The target is the S1-like domain of translation initiation factor 1A from Saccharolobus islandicus.

Target sequence: PSRDVPKPEEGQTICVVKKMLGGDHLVVLCMDGKERLARIPGKIRKKMWMREGDVVLVGIWDFQPNRCDILYKYG

Starting binder sequence: QKPPEEMTKKERRAEIRKLRRIIKNLELAISTVEDWGASQPPSKRNRKLVKARKALMQNYKAQKERELQEVLALM

This is the structural model for those sequences.
């Protein structure tokens, strides 16, 4: 596979956007069955339109595994 | 979110569009996990991770497919 599509690494997972919370936060449902509070980092917020049903790659926070950052949007 | 029986016709059409988008994006996510798994050196750990990741998304997809059928039955 090409490097054009990021694949999950350690500390990362694939999730579906479940609910928009406004601003730069949203709820995601992840492949491990867990819901997480996700943040859209500021550097990508202007380049990324998020809506319920989008599929995303996230980076799980080290000491708050119920929280994550959006890294990439697949769909 | 209100049950499909309590939605207007306009709300039901919007829900159908959303559910179809979620299902399509889950298919993409499943395909992405499959492609990633195929690109890795074979190992028991990697096969287990790919299988578990797919199963969670397939179960969620099946749930959304059932929800879609419920809304469609009311149209």
């Amino acid at each position: 596979p090409s490097r054009d599509v990021p694949k999950p690494e350690e500390g990362q997972t694939i999730c579906v956007v479940k609910k928009m919370l406004g601003g730069d936060h949203l709820v995601v449902l992840c492949m491990d069955g867990k819901e997480r509070l996700a943040r859209i980092p500021g550097k990508i917020r202007k380049k990324m339109w998020m809506r319920e049903g989008d599929v995303v790659l996230v980076g799980i926070w080290d000491f708050q595994p119920n929280r994550c950052d959006i890294l990439y949007k697949y769909g | 979110q209100k049950p499909p029986e309590e939605m207007t016709k306009k709300e039901r059409r919007a829900e159908i569009r959303k559910l179809r988008r979620i299902i399509k994006n889950l298919e993409l996510a499943i395909s992405t996990v499959e492609d990633w798994g195929a690109s890795q050196p074979p190992s028991k750990r990697n096969r287990k991770l790919v299988k578990a990741r797919k199963a969670l998304m397939q179960n969620y997809k099946a749930q959304k497919e059932r929800e879609l059928q419920e809304v469609l039955a009311l149209m």

All structures and outcomes described here are computed predictions, not laboratory measurements.

## Variant 1: W36E

The starting binder is the first reference. Its W36, in helix 1, rests against target loop residue K7. The binder with W36E is predicted to underperform the reference. Its pose is too uncertain to assign contacts. Glutamate could in principle pair with lysine, but that apparently does not make up for losing a broad aromatic surface.

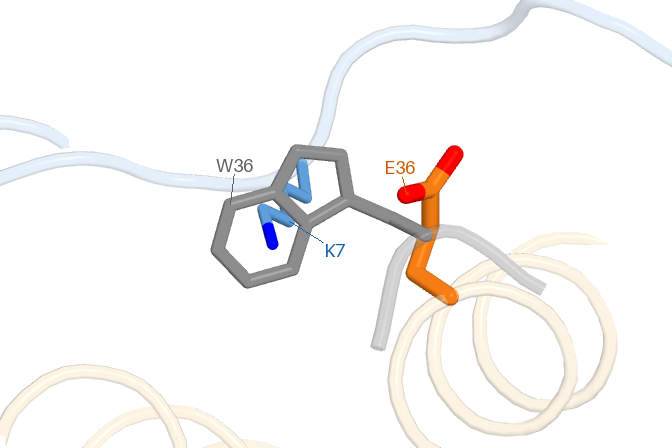
W36E near target K7, with the old binder laid onto the new pose; the old side chain is gray, the new one orange and target residues blue. Each close-up shows one of several predicted models, with close polar atoms joined by dashes; the discussion ignores those that don't recur across predictions.

## Variant 2: M57V

M57, in binder helix 2, touches target I14 and M31. In the M57V variant, predicted recognition of the target is about unchanged. The binder cannot be placed reliably, so contacts do not explain why the shorter side chain is tolerated. M57 stays.

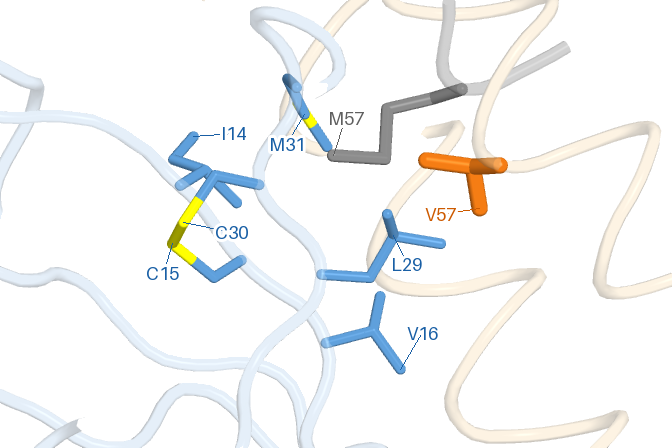
M57V with target I14, C15, V16, L29, C30 and M31.

## Variant 3: N25R/Y60W

Binder N25, in helix 1, hydrogen-bonds to the backbone of target G53 and touches V55 and G75. Binder Y60, in helix 2, lies against target L29. With N25R/Y60W, predicted binding moves downward. No dependable pose emerges. Either larger side chain may fit poorly against the target's strands, and their effects cannot be separated.

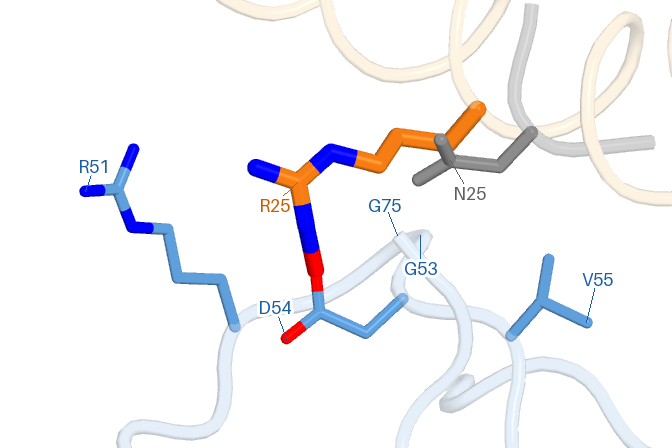
N25R with target R51, G53, D54, V55 and G75.

## Variant 4: W36Y/L56V

Binder W36 contacts target K7, while L56, in helix 2, contacts target M31. The binder with W36Y/L56V is predicted to outbind the reference by a wide margin and becomes the new reference.

Y36 lies against target K7 and P8, and V56 meets target L29, M31 and G33. Elsewhere, binder I22, A29 and Y60 gain contacts with target E52, V55 and K18, respectively, while binder N25 loses target V55 and binder T32 loses target Y74. The smaller side chains may let the helices settle more snugly, though neither mutation can be credited alone.

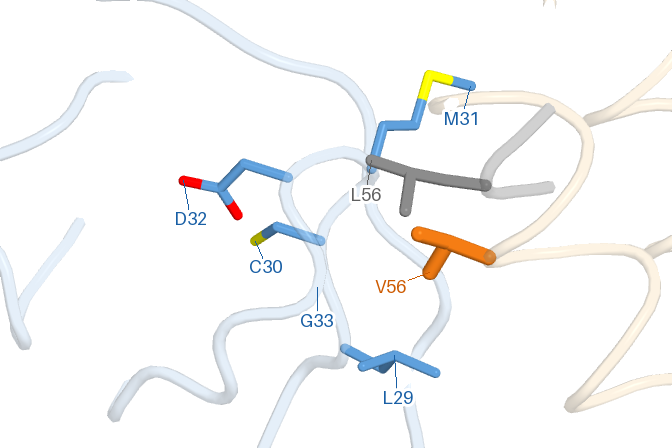
L56V with target L29, C30, M31, D32 and G33.

## Variant 5: T32L

In the reference, helix 1 residue T32 touches target I14. In the T32L variant, predicted recognition is much better, and the mutation is carried forward. L32 packs against Y74 on a target strand. Leucine is longer and less polar than threonine, which probably suits the aromatic ring, and its greater preference for helices may also help.

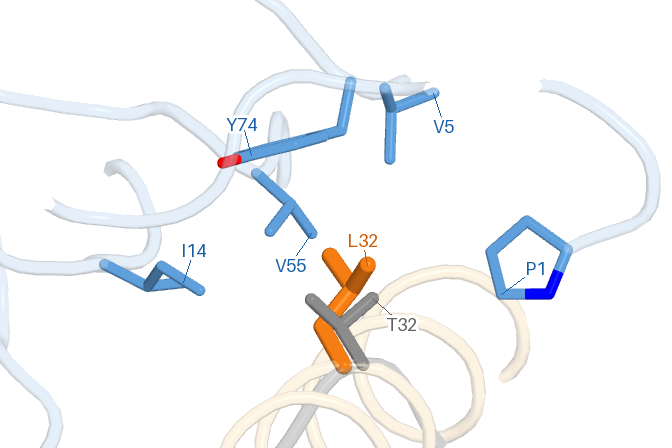
T32L with target P1, V5, I14, V55 and Y74.

## Variant 6: R21Y

R21, in binder helix 1, hydrogen-bonds to the backbone of target E52 and lies against target R51, bringing like charges together. With R21Y, predicted binding shows no clear movement, so R21 stays.

Y21 touches target R51 and G53 and hydrogen-bonds to D54. Binder N25 gains contact with target V55 but loses its hydrogen bond to G53, and binder K64 loses its salt bridge to target E52. These losses may cancel any relief of charge repulsion.

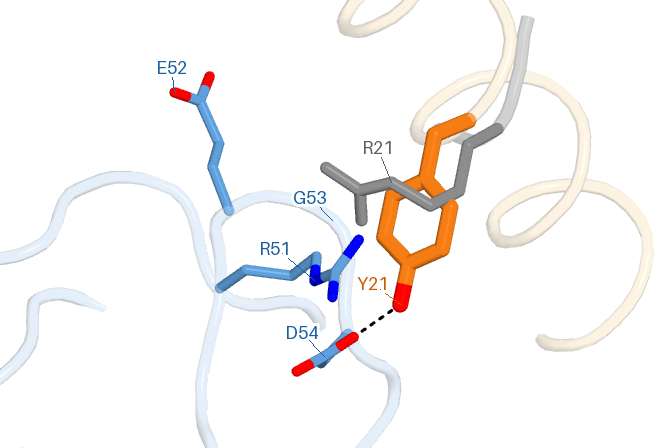
R21Y with target R51, E52, G53 and D54.

## Variant 7: L26A/M57E

Binder L26, in helix 1, rests on target V16, and binder M57 on target C30 and M31. The binder with L26A/M57E is predicted to fall far short of the reference. It has no reliable modelled placement. Trimming leucine and putting a charge beside a hydrophobic patch could each be costly, and the pair does not show which matters more.

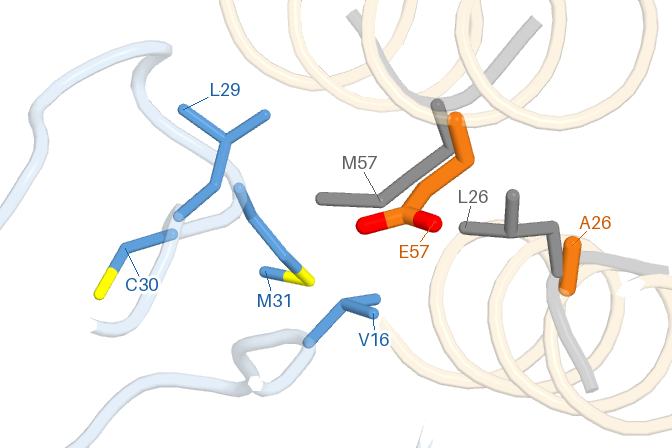
L26A/M57E with target V16, L29, C30 and M31.

## Variant 8: M57V

M57V is now made in the current reference, where M57 touches target C30 and M31. Predicted recognition remains about the same, and the reference stands. V57 keeps only target M31. Binder S31 picks up target P1, while binder N25 stops packing against target G53. A small hydrophobic residue seems to serve about as well as methionine here.

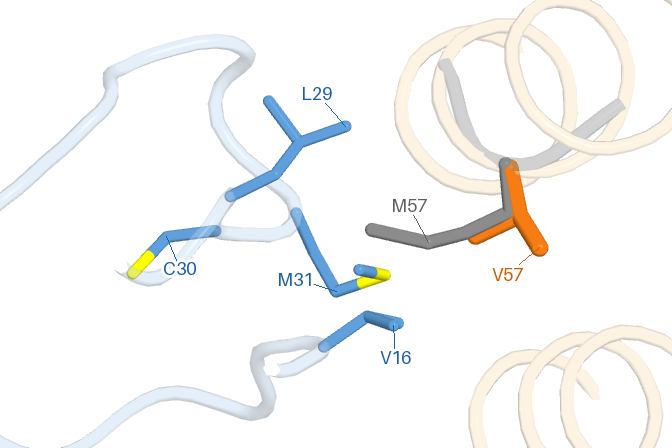
M57V with target V16, L29, C30 and M31.

## Variant 9: L28Y/A29G

In helix 1, binder L28 contacts target V55 and Y74, and binder A29 also meets V55. For L28Y/A29G, predicted binding stays level, and neither mutation is kept. Y28 lies against target Y74 and G75, G29 only grazes target V55, and binder M57 loses target C30 and M31. The added ring may offset the lost packing, or both mutations may simply be mild.

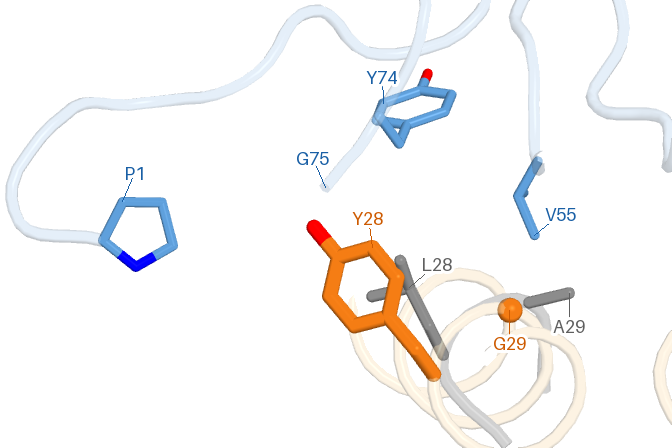
L28Y/A29G with target P1, V55, Y74 and G75.

## Variant 10: R21Y/V56M

Binder R21 contacts target R51 and the E52 backbone, while binder V56 sits against target L29 and G33. The binder with R21Y/V56M is expected to bind less well than the reference.

Y21 spreads along target R51 to D54, hydrogen-bonding to D54, and M56 adds target M31. However, binder N25 loses its hydrogen bond to target G53, and binder M57 and Y60 lose target C30 and K18, respectively. Since R21Y alone is neutral, the longer residue at 56 is the likelier cause, perhaps by displacing helix 2.

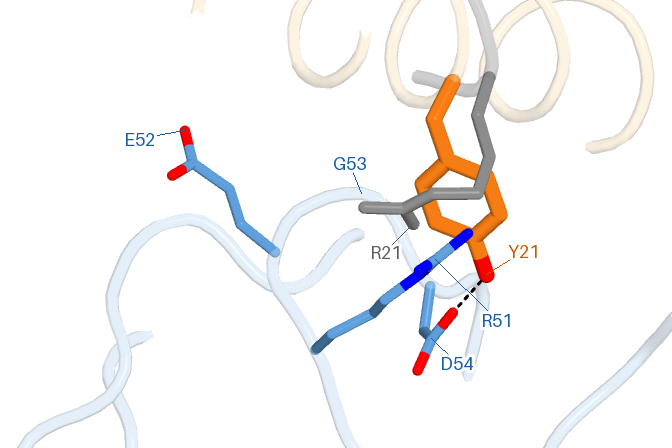
R21Y with target R51, E52, G53 and D54.

## Variant 11: D35E

D35, in binder helix 1, only brushes target P1. In the D35E variant, modelled recognition is essentially unchanged, and D35 stays. E35 forms a salt bridge with target R3, and binder L28 gains target P1. An ion pair so near the target's chain end may be too exposed or mobile to add much.

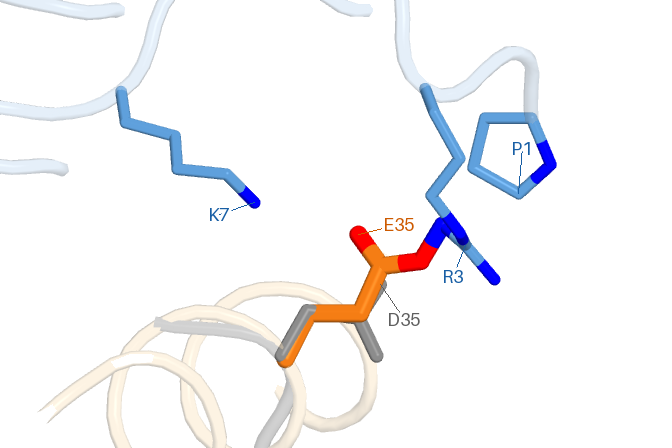
D35E with target P1, R3 and K7.

## Variant 12: I22V/R53L

Binder I22, in helix 1, packs against target E52 and G53, and binder R53, in helix 2, against target M31. With I22V/R53L, predicted binding drops steeply. The resulting pose is uncertain, so new contacts cannot explain the drop. Both replacements are shorter and may no longer reach their partners, but neither is tested alone.

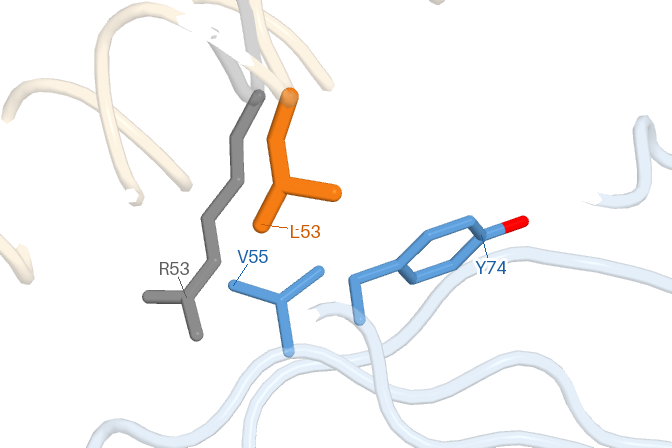
R53L with target V55 and Y74, the old binder laid onto the new pose.

## Variant 13: I22Y

Here binder I22, which touches target E52 and G53, changes on its own. The binder with I22Y is predicted to underperform the reference.

Y22 keeps those contacts and hydrogen-bonds to the backbone of target V17, and binder D35 gains a salt bridge to target R3. Meanwhile, binder N25 stops packing against target G53, and binder K64 loses its salt bridge to target E52. The bulky ring may disturb its neighbors more than its hydrogen bond repays.

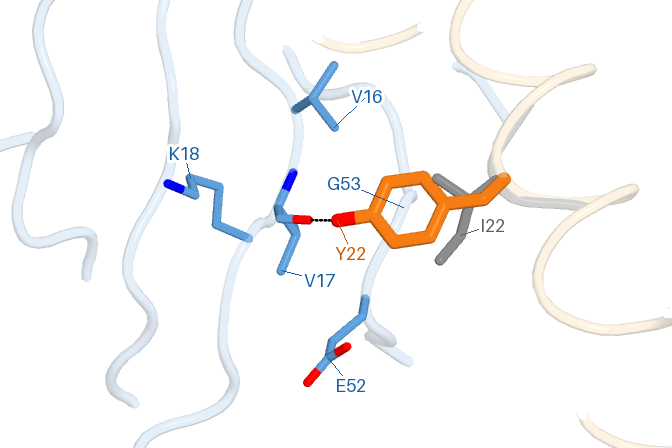
I22Y with target V16, V17, K18, E52 and G53.

## Variant 14: A29F/V56I

Binder A29 touches target V55, and binder V56 touches target L29 and G33. In the A29F/V56I variant, predicted recognition is poorer.

F29 reaches target I14, C15, V16, M31 and V55, but I56 retains only target G33, and binder M57 loses target C30 and M31. The ring may gain its contacts by crowding helix 2 off the same patch, although V56I could also contribute.

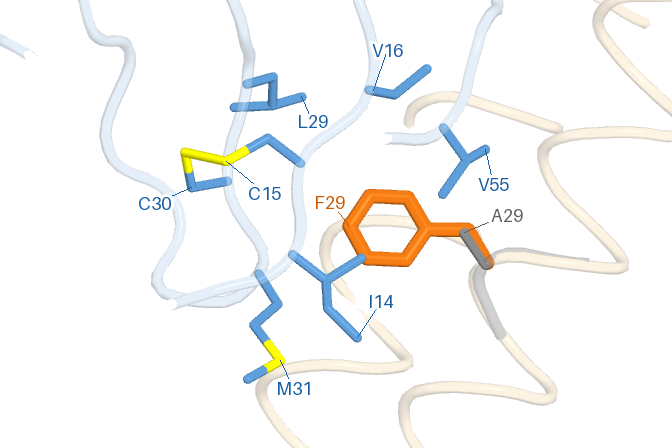
A29F with target I14, C15, V16, L29, C30, M31 and V55.

## Variant 15: N25Y

In the reference, binder N25 sits against target G53 and hydrogen-bonds to the backbones of G53 and G75. With N25Y, predicted binding turns sharply downward. Y25 touches both glycines but makes neither hydrogen bond. A compact amide probably satisfies these backbone groups in a way that a large ring cannot.

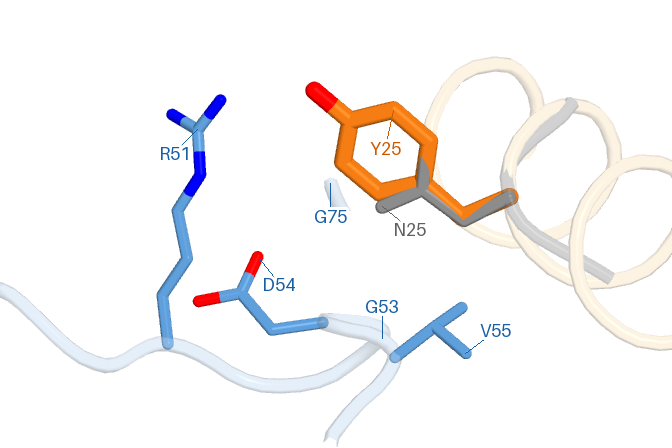
N25Y with target R51, G53, D54, V55 and G75.

## Variant 16: K9R/D35A

In binder helix 1, K9 has no consistent partner on the target, and D35 only skims target P1. The binder with K9R/D35A is predicted to match the reference, which stands. Neither R9 nor A35 keeps a lasting contact. Binder L32 gains target I14, and binder N25 loses its packing against target G53. Both mutated positions appear to be peripheral.

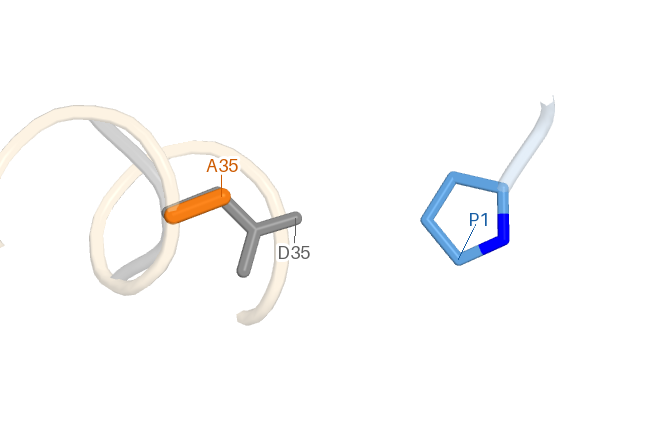
D35A with target P1.

## Variant 17: M57F

Binder M57 contacts target C30 and M31. In the M57F variant, predicted recognition is better, making it the new reference. F57 covers target I14, C15, V16, L29, C30 and M31, and binder N25 regains target V55. The broad, rigid ring likely fills this hydrophobic strand surface more completely than methionine or valine does.

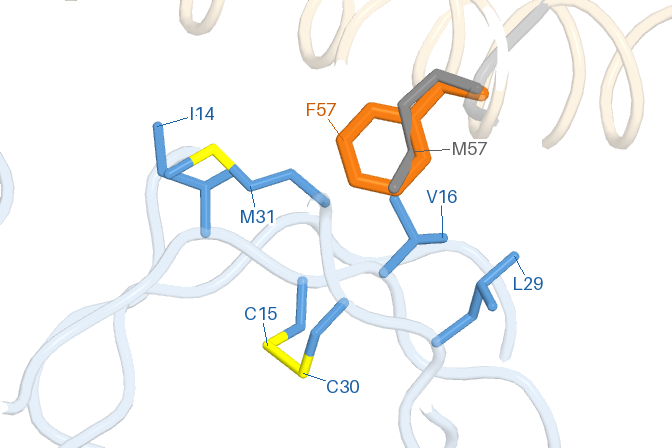
M57F with target I14, C15, V16, L29, C30 and M31.

## Variant 18: F57Y

Binder F57 spans target I14 to V16 and L29 to M31. With F57Y, predicted binding holds about level, so F57 stays. Y57 packs against target V16, L29 and M31 and hydrogen-bonds to the backbones of I14, L29 and M31. Those bonds may only just repay the reduced packing and the cost of burying a hydroxyl.

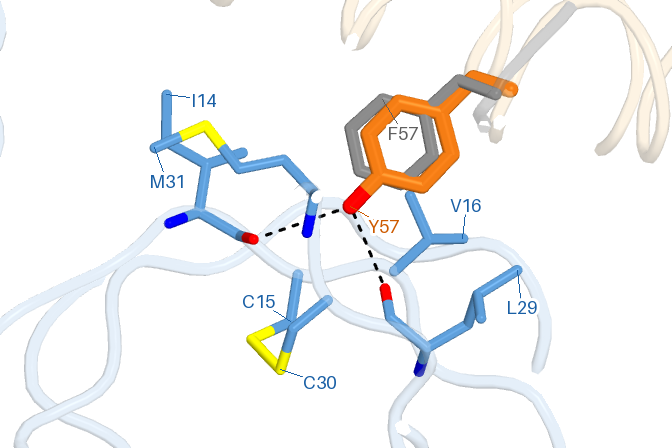
F57Y with target I14, C15, V16, L29, C30 and M31.

## Final design and target preferences

The best design is variant 17, which carries T32L/W36Y/L56V/M57F and is predicted to bind far better than the start, with a confidently modelled interface.

Final binder sequence: QKPPEEMTKKERRAEIRKLRRIIKNLELAISLVEDYGASQPPSKRNRKLVKARKAVFQNYKAQKERELQEVLALM

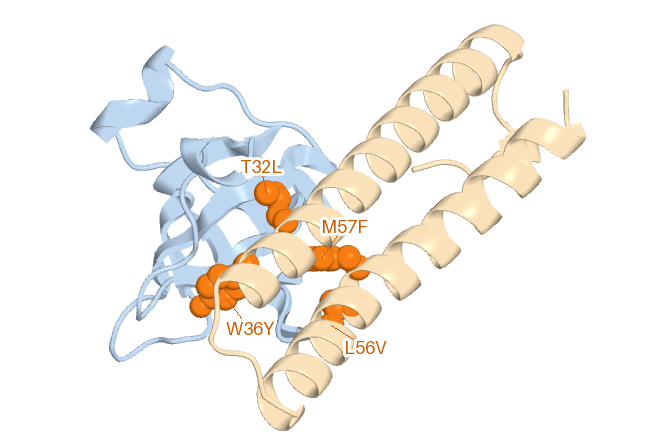
The final complex, with the target pale blue, the binder pale orange and side chains that differ from the start as orange spheres.

The predictions favor hydrophobic coverage of the target's strands. At binder position 57, phenylalanine or tyrosine does best over the patch around target V16, L29 and M31, and leucine at 32 suits target Y74. Tyrosine at 36, near target P8 and M31, and valine at 56, against target L29 and G33, are favored as a pair.

Beside this surface, the predictions favor asparagine at binder position 25 for hydrogen bonding to the target G53 backbone, and isoleucine at 22. Tyrosine is disfavored at both. Binder positions 9, 21 and 35 tolerate the substitutions tried, and new polar contacts at 21 or 35 bring no predicted gain.

Paired mutations give less certain warnings. They argue against a charge at 57 with a trimmed L26, against shortening I22 and R53 together, and against extra bulk at 29 and 56. Added contacts appear to help most when they leave the neighboring packing and hydrogen bonds in place.